User: The target is a PilZ domain-containing protein from Skermanella, possibly just one domain of it: MPTETRQLVFTDDEVTAALAAHNRMSQSRLFVGRIVSCRVRPGDDPAVDLTLRHETTGGTYQLAFGADVVGPALIRYCLEINIPLPRRGRKGFLTVQGRIAMTVTLEPHADPVC

The starting binder is a nanobody: QVQLVESGGGLVQAGGSLTLSCVASGRTFSTYSMGWFRQAPGKEREFVAAIHRKYSATNYADSVKGRFTISRDDAKNTVYLQMNSLKPEETAVYYCAASSRRHVPTLEEDFDYWGQGTQVTVSS

Folding the sequences together gives this model.
Amino acid sequence: MPTETRQLVFTDDEVTAALAAHNRMSQSRLFVGRIVSCRVRPGDDPAVDLTLRHETTGGTYQLAFGADVVGPALIRYCLEINIPLPRRGRKGFLTVQGRIAMTVTLEPHADPVC
Amino acid sequence: QVQLVESGGGLVQAGGSLTLSCVASGRTFSTYSMGWFRQAPGKEREFVAAIHRKYSATNYADSVKGRFTISRDDAKNTVYLQMNSLKPEETAVYYCAASSRRHVPTLEEDFDYWGQGTQVTVSS
Repeated sequence: MPTETRQLVFTDDEVTAALAAHNRMSQSRLFVGRIVSCRVRPGDDPAVDLTLRHETTGGTYQLAFGADVVGPALIRYCLEINIPLPRRGRKGFLTVQGRIAMTVTLEPHADPVC
Repeated sequence: QVQLVESGGGLVQAGGSLTLSCVASGRTFSTYSMGWFRQAPGKEREFVAAIHRKYSATNYADSVKGRFTISRDDAKNTVYLQMNSLKPEETAVYYCAASSRRHVPTLEEDFDYWGQGTQVTVSS
């Protein structure tokens, strides 16, 4: 049985929206201030640099987030905009042409008869 | 409620590398985000780097990005600052700090506990 892999490529605006929404719903709240810009880090490590503005001081600062933040944020984004994701598919993240992509790998359905 | 002790400071030539360590005692280390600050003679204390208590989230001052790396080892209650390609202007007393804030700390007032500091001297 062939293995099926889907690839969902996110724009920087979608990554920004996903991280903003994740931060509002996180019990820990990972950052304060508003996102000014979002840059996907080049390479094969799916990380994101956010430039943020402090609302109280007006200054800017940058935070780098790894996959343990970006991954759940993008999964939640997909659910919020009604992109179906299989519960049991393996999910991975990589960079495609400077954008973050989520891969979903579906295992073959048929059980071995032998 | 938590005591912080820095070590690893000293004299290093420009372009060299140095690793600072900060050991926390008292309350559970994993509940704190950790940061490093520095104060050069005649200057205000400035932010260097911070790392979140739980998630892979870090913040670096622009002047050190790409050269310094903050990391933590919760099993040893220790935060590290790896400093590479050191410049003479990075001569300062370096302070470890701990924050109980939920967010990644970004301002000096976000930090509740401070170490005594360790001297780093970068010779030209």

Where do they meet?

Expert: The nanobody's CDR2 lies along the target's strand Y61 to F65 and reaches G66, D68 and V69 beyond it. CDR3 meets the target loop around L30, along with target H54, Y61 and L63. Numbering runs sequentially along each chain, with no antibody scheme. Every structure and binding outcome here is a computer prediction, with nothing measured.

User: Each step edits the current lead, initially the starting nanobody. What does H52S in CDR2 do?

Expert: Predicted binding is sharply reduced, and the edit is dropped. Binder H52 rests against target L30, while the serine variant has no reliable pose to inspect. Serine is probably too short to cover that leucine as the ring does.

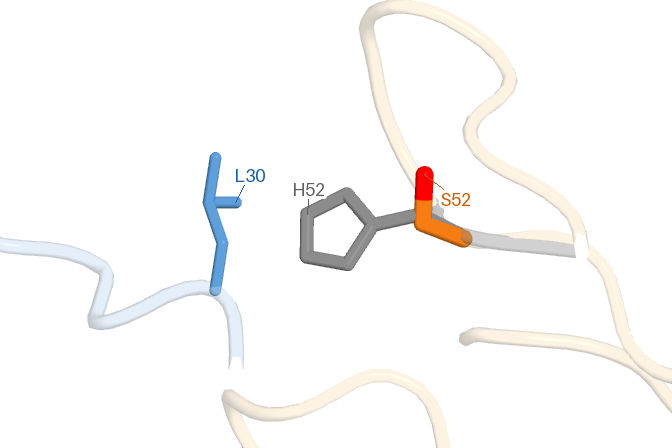
H52S overlaid on the lead's pose near target L30, with the old side chain gray, the new one orange and target residues blue. The close-ups each come from a single predicted structure, whose polar contacts are dashed; some don't hold up in repeat predictions, and the text doesn't count them.

User: And S56D, in the same loop?

Expert: Predicted affinity decreases steeply, so serine stays. Binder S56 makes a backbone-to-backbone hydrogen bond with target G66, and bonds to target D68 through both backbone and side chain. The variant cannot be placed with confidence, but putting one negative charge beside another is a likely cause.

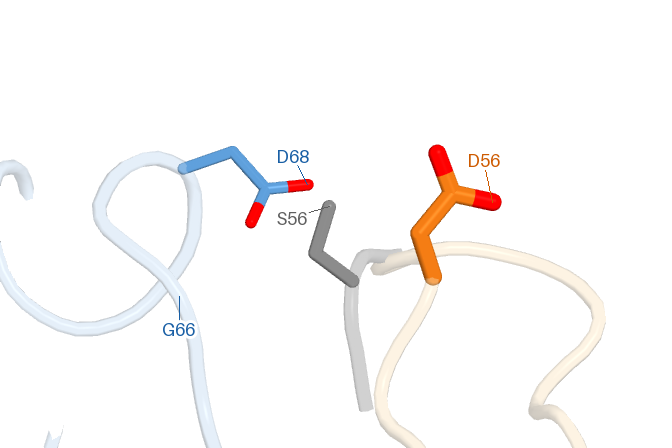
S56D overlaid on the lead's pose, with target G66 and D68.

User: What about A57L, next door?

Expert: It is predicted to diminish binding greatly and is set aside. Binder A57 sits against target F65, between two residues that hydrogen-bond to the target's backbone. No dependable pose emerges with leucine, which may be too long for such a close approach.

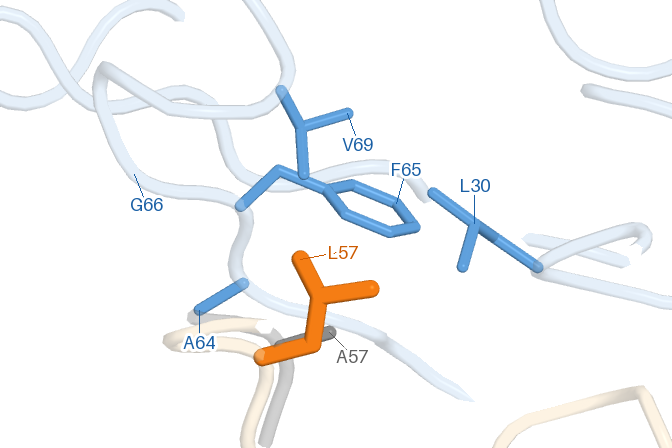
A57L overlaid on the lead's pose, with target L30, A64, F65, G66 and V69.

User: How does N59D, further along CDR2, fare?

Expert: Predicted binding is much reduced, and the lead stands. Binder N59 leans on target L63, whereas the aspartate variant's placement is uncertain. Aspartate keeps roughly the same size and adds a charge, which is plausibly costly beside a hydrophobic side chain.

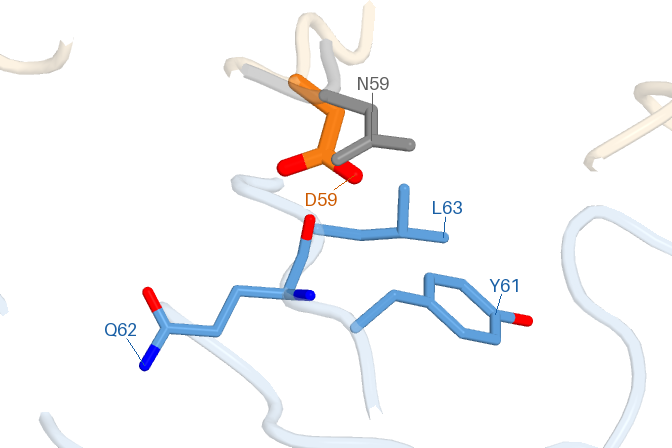
N59D overlaid on the lead's pose, with target Y61, Q62 and L63.

User: And N59S at the same position?

Expert: Predicted affinity increases greatly, and this variant becomes the current lead. Binder S59 trades asparagine's packing on target L63 for a hydrogen bond to the backbone of target Q62. Elsewhere, binder T106 stops packing on target H54. The short hydroxyl side chain seems to suit the strand's edge, extending the bonds CDR2 already makes to target A64 and G66.

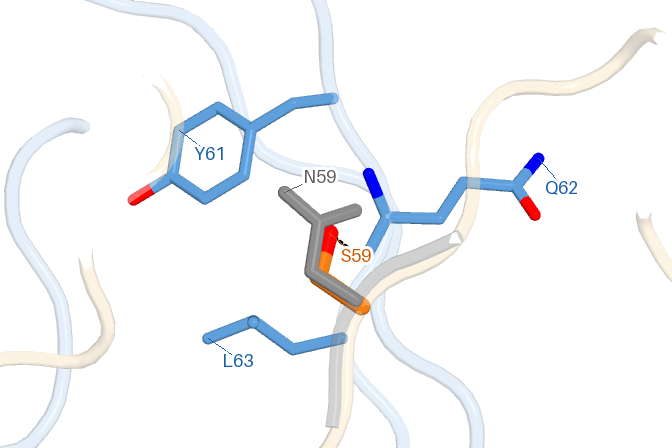
N59S with target Y61, Q62 and L63.

User: Turning to CDR3, what does T106V do?

Expert: Predicted binding is improved, so V106 is carried forward with S59. Both threonine and valine pack on target Y61, and binder L107 now also touches target T57. Valine has threonine's shape with a methyl replacing the hydroxyl, so a less polar surface probably suits the aromatic ring.

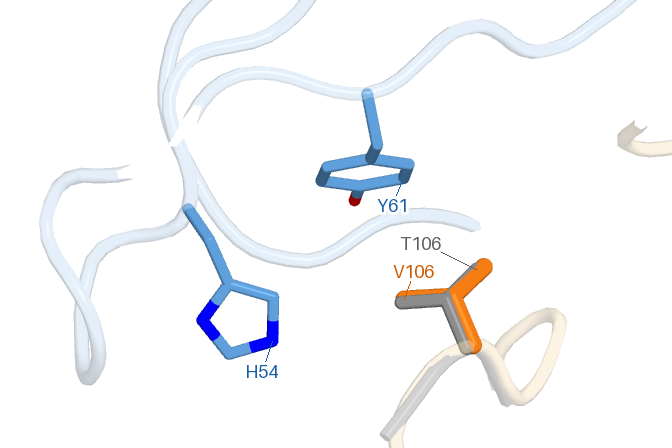
T106V with target H54 and Y61.

User: What happens with H103G in that loop?

Expert: Predicted affinity decreases sharply, and histidine is retained. Binder H103 lies across target L30, F31 and V32, while the glycine variant yields no trustworthy pose. Losing the side chain presumably uncovers this hydrophobic patch and may also loosen CDR3.

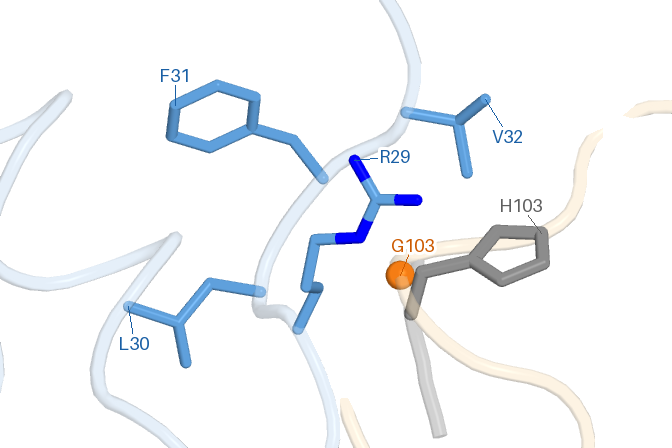
H103G with target R29, L30, F31 and V32.

User: And H103V?

Expert: Predicted binding is essentially unchanged, so the lead keeps H103. Valine covers the same three target residues and adds R29. Taken with the glycine result, this suggests the position needs a side chain to pack with, though not specifically histidine's ring.

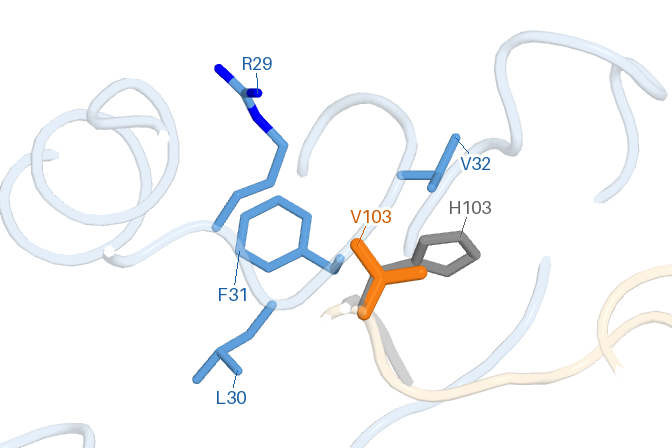
H103V with target R29, L30, F31 and V32.

User: What about its neighbor, R102Y?

Expert: Predicted affinity holds about level, and the edit is not adopted. In the current lead, binder R102 only grazes target S26, Q27, R29 and L30. Tyrosine settles against target S28, R29 and L30, and binder H103 gains a backbone hydrogen bond with R29. The added contacts bring no clear benefit, so this position appears peripheral.

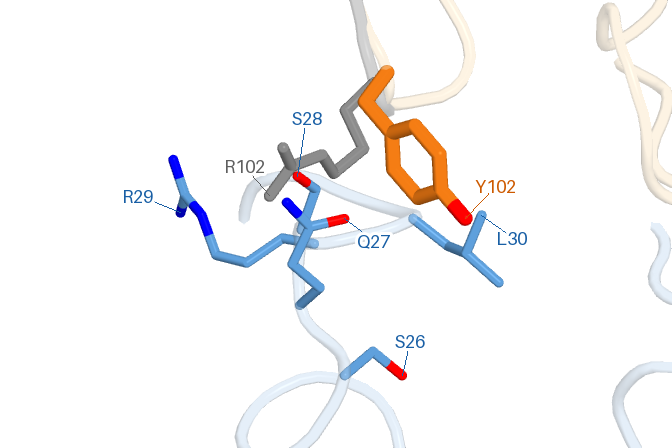
R102Y with target S26, Q27, S28, R29 and L30.

User: Back in CDR2, how does S56R do?

Expert: Predicted binding is about the same, leaving S56 in place. Arginine preserves the backbone bonds with target G66 and D68, packs on D68, and forms salt bridges with target D45 and D68. These may merely offset the lost serine hydrogen bond and the cost of immobilizing a long side chain. This acidic corner seems to accept a hydroxyl or a positive charge, but not aspartate's negative one.

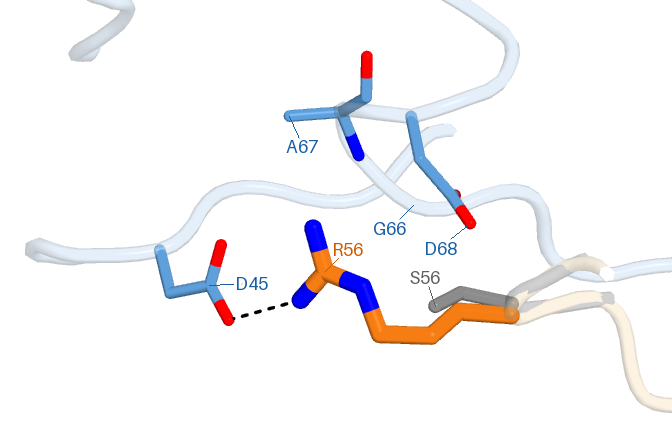
S56R with target D45, G66, A67 and D68.

User: What does S59N do, now that V106 is present?

Expert: The reversion is predicted to diminish binding strongly, so S59 remains. Asparagine returns to target L63, and the hydrogen bond to the backbone of target Q62 disappears. Binder K65 and V106 gain packing on target Q62 and H54 respectively, while binder L107 loses H54. Serine's advantage holds with either threonine or valine at 106, which supports a role for its hydrogen bond.

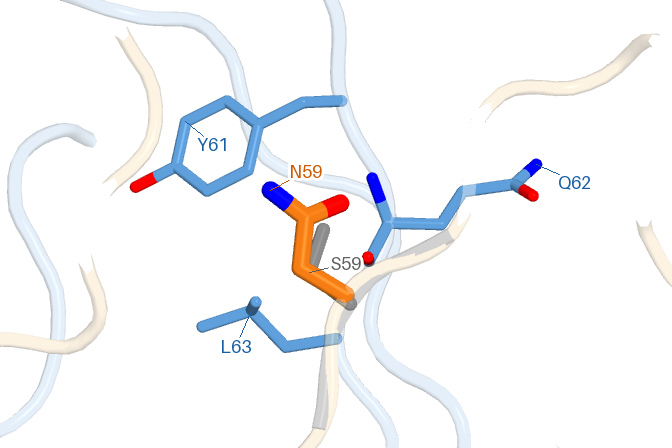
S59N with target Y61, Q62 and L63.

User: And V106I in CDR3?

Expert: Predicted binding is effectively unchanged, and valine stays. Isoleucine keeps the packing on target Y61 and also reaches target H54. There is apparently room for one more carbon on a similarly branched side chain, with little to gain from it.

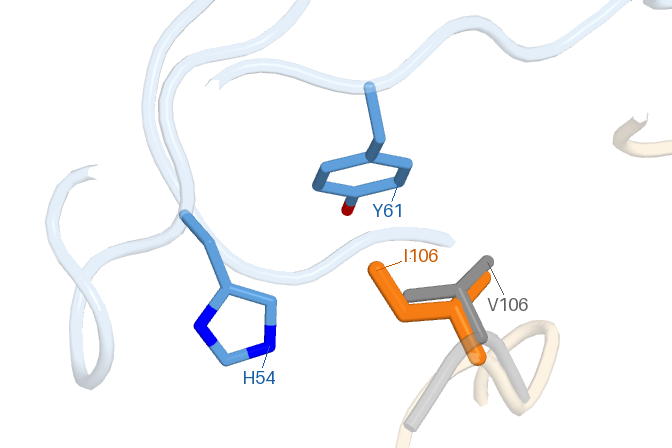
V106I with target H54 and Y61.

User: How about L107K beside it?

Expert: Predicted affinity decreases, so the lead retains leucine. Binder L107 packs on target H54 and T57, whereas lysine holds only H54. Binder H103 gains a backbone bond with target R29, but that does not compensate. A flexible, charged side chain probably covers this surface less well than a hydrophobic one.

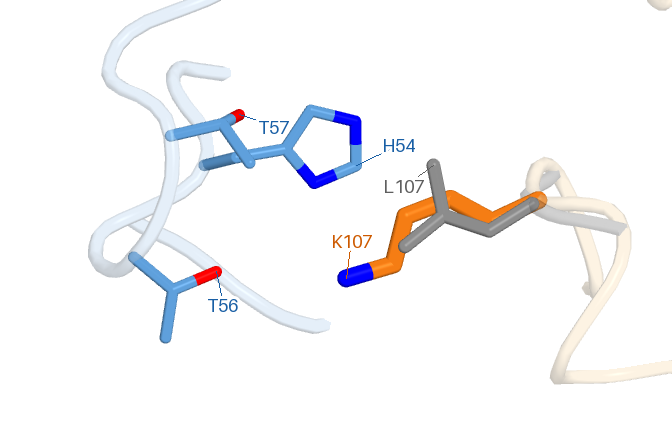
L107K with target H54, T56 and T57.

User: What does V106M give?

Expert: Predicted binding is greatly reduced, and the edit is discarded. Methionine touches target H54 and Y61, just as isoleucine does, so its own contacts do not explain the drop. Elsewhere, binder K65 gains packing on target Q62, and binder H103 loses target F31. The longer, unbranched side chain may shift CDR3 slightly.

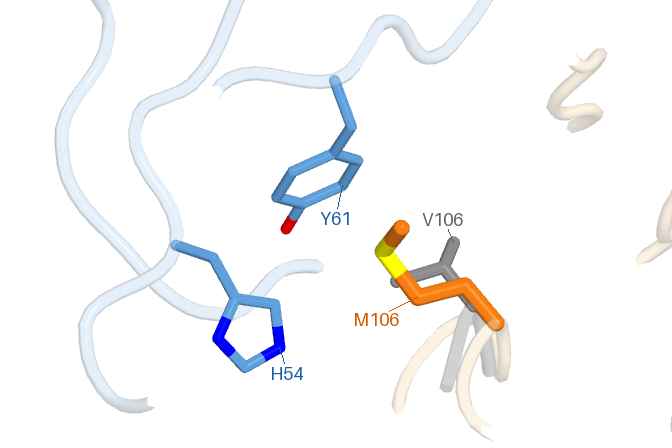
V106M with target H54 and Y61.

User: And Y55D in CDR2?

Expert: Predicted affinity decreases heavily, so tyrosine is kept. Binder Y55 spans target L30, D68 and V69, and the aspartate variant has no convincing pose. The edit both removes a broad packing surface and brings negative charge near D68, and either could be responsible.

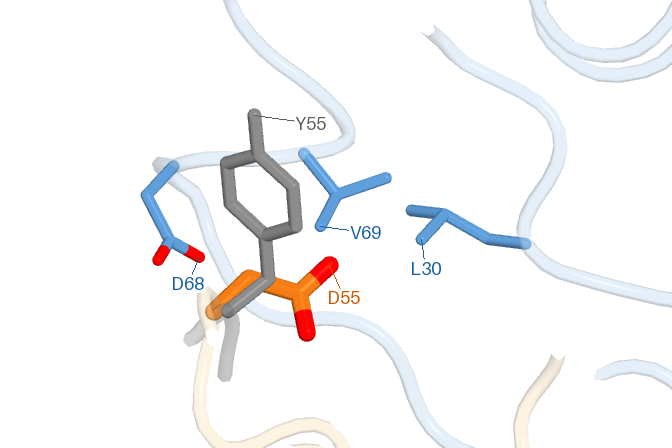
Y55D overlaid on the lead's pose, with target L30, D68 and V69.

User: What about A57V?

Expert: Predicted binding is close to unchanged, and alanine stays. Valine keeps target F65 and adds target L63. Binder K65 gains packing on target Q62, while binder L107 loses target T57. Given the leucine result, the space here seems to accommodate only compact side chains.

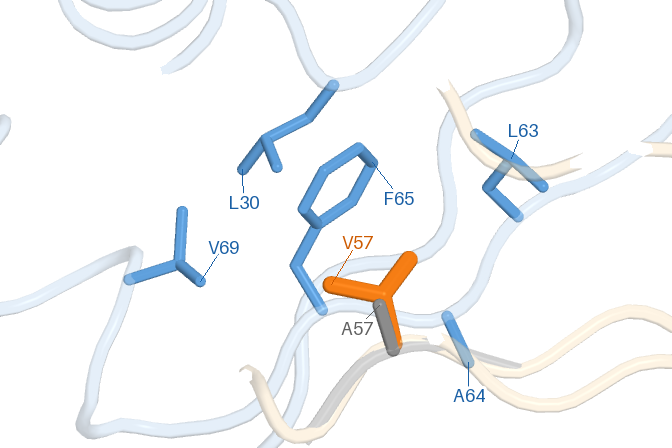
A57V with target L30, L63, A64, F65 and V69.

User: Which design comes out best overall?

Expert: The N59S/T106V nanobody does. Its predicted binding is greatly improved over the start, although the modelled interface is only moderately confident.

Its sequence is: QVQLVESGGGLVQAGGSLTLSCVASGRTFSTYSMGWFRQAPGKEREFVAAIHRKYSATSYADSVKGRFTISRDDAKNTVYLQMNSLKPEETAVYYCAASSRRHVPVLEEDFDYWGQGTQVTVSS

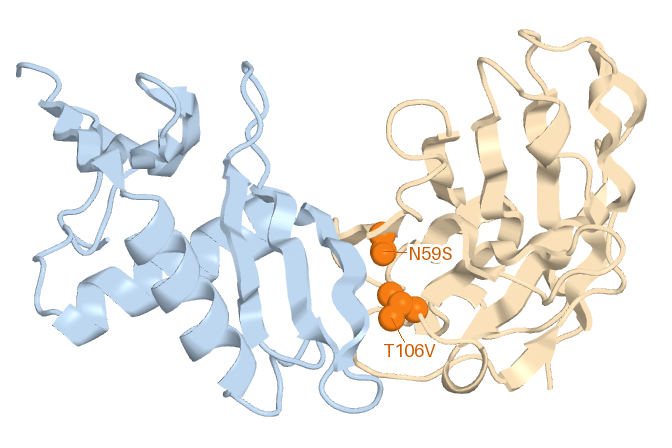
The whole final complex, with the target pale blue, the binder pale orange and the side chains changed from the start as orange spheres.

User: So what does this target want from a binder?

Expert: The predictions favor a close, hydrogen-bonded fit along the target's strand, flanked by hydrophobic packing. Binder S56 and T58 pair with the backbone of target G66 and A64, and a small serine at 59 bonds to the backbone of target Q62. Binder 57 should stay compact, as alanine or valine, and binder 56 can be serine or arginine beside target D68.

Around target L30, the predictions favor keeping the rings of binder H52 and Y55, with histidine or valine at 103. Binder V104 also bonds to L30's backbone, though it is untested, as is T58. Target Y61 is best matched by valine or isoleucine at binder 106, and target H54 and T57 by leucine at 107. Binder 102 takes arginine or tyrosine about equally well.

The choices to avoid are aspartate at binder 55, 56 or 59, asparagine at 59, lysine at 107, shrinking 52 to serine or 103 to glycine, and the longer leucine at 57 or methionine at 106. Extra contacts alone do not reliably increase predicted affinity, and matching each side chain's size and polarity to its spot appears to matter more.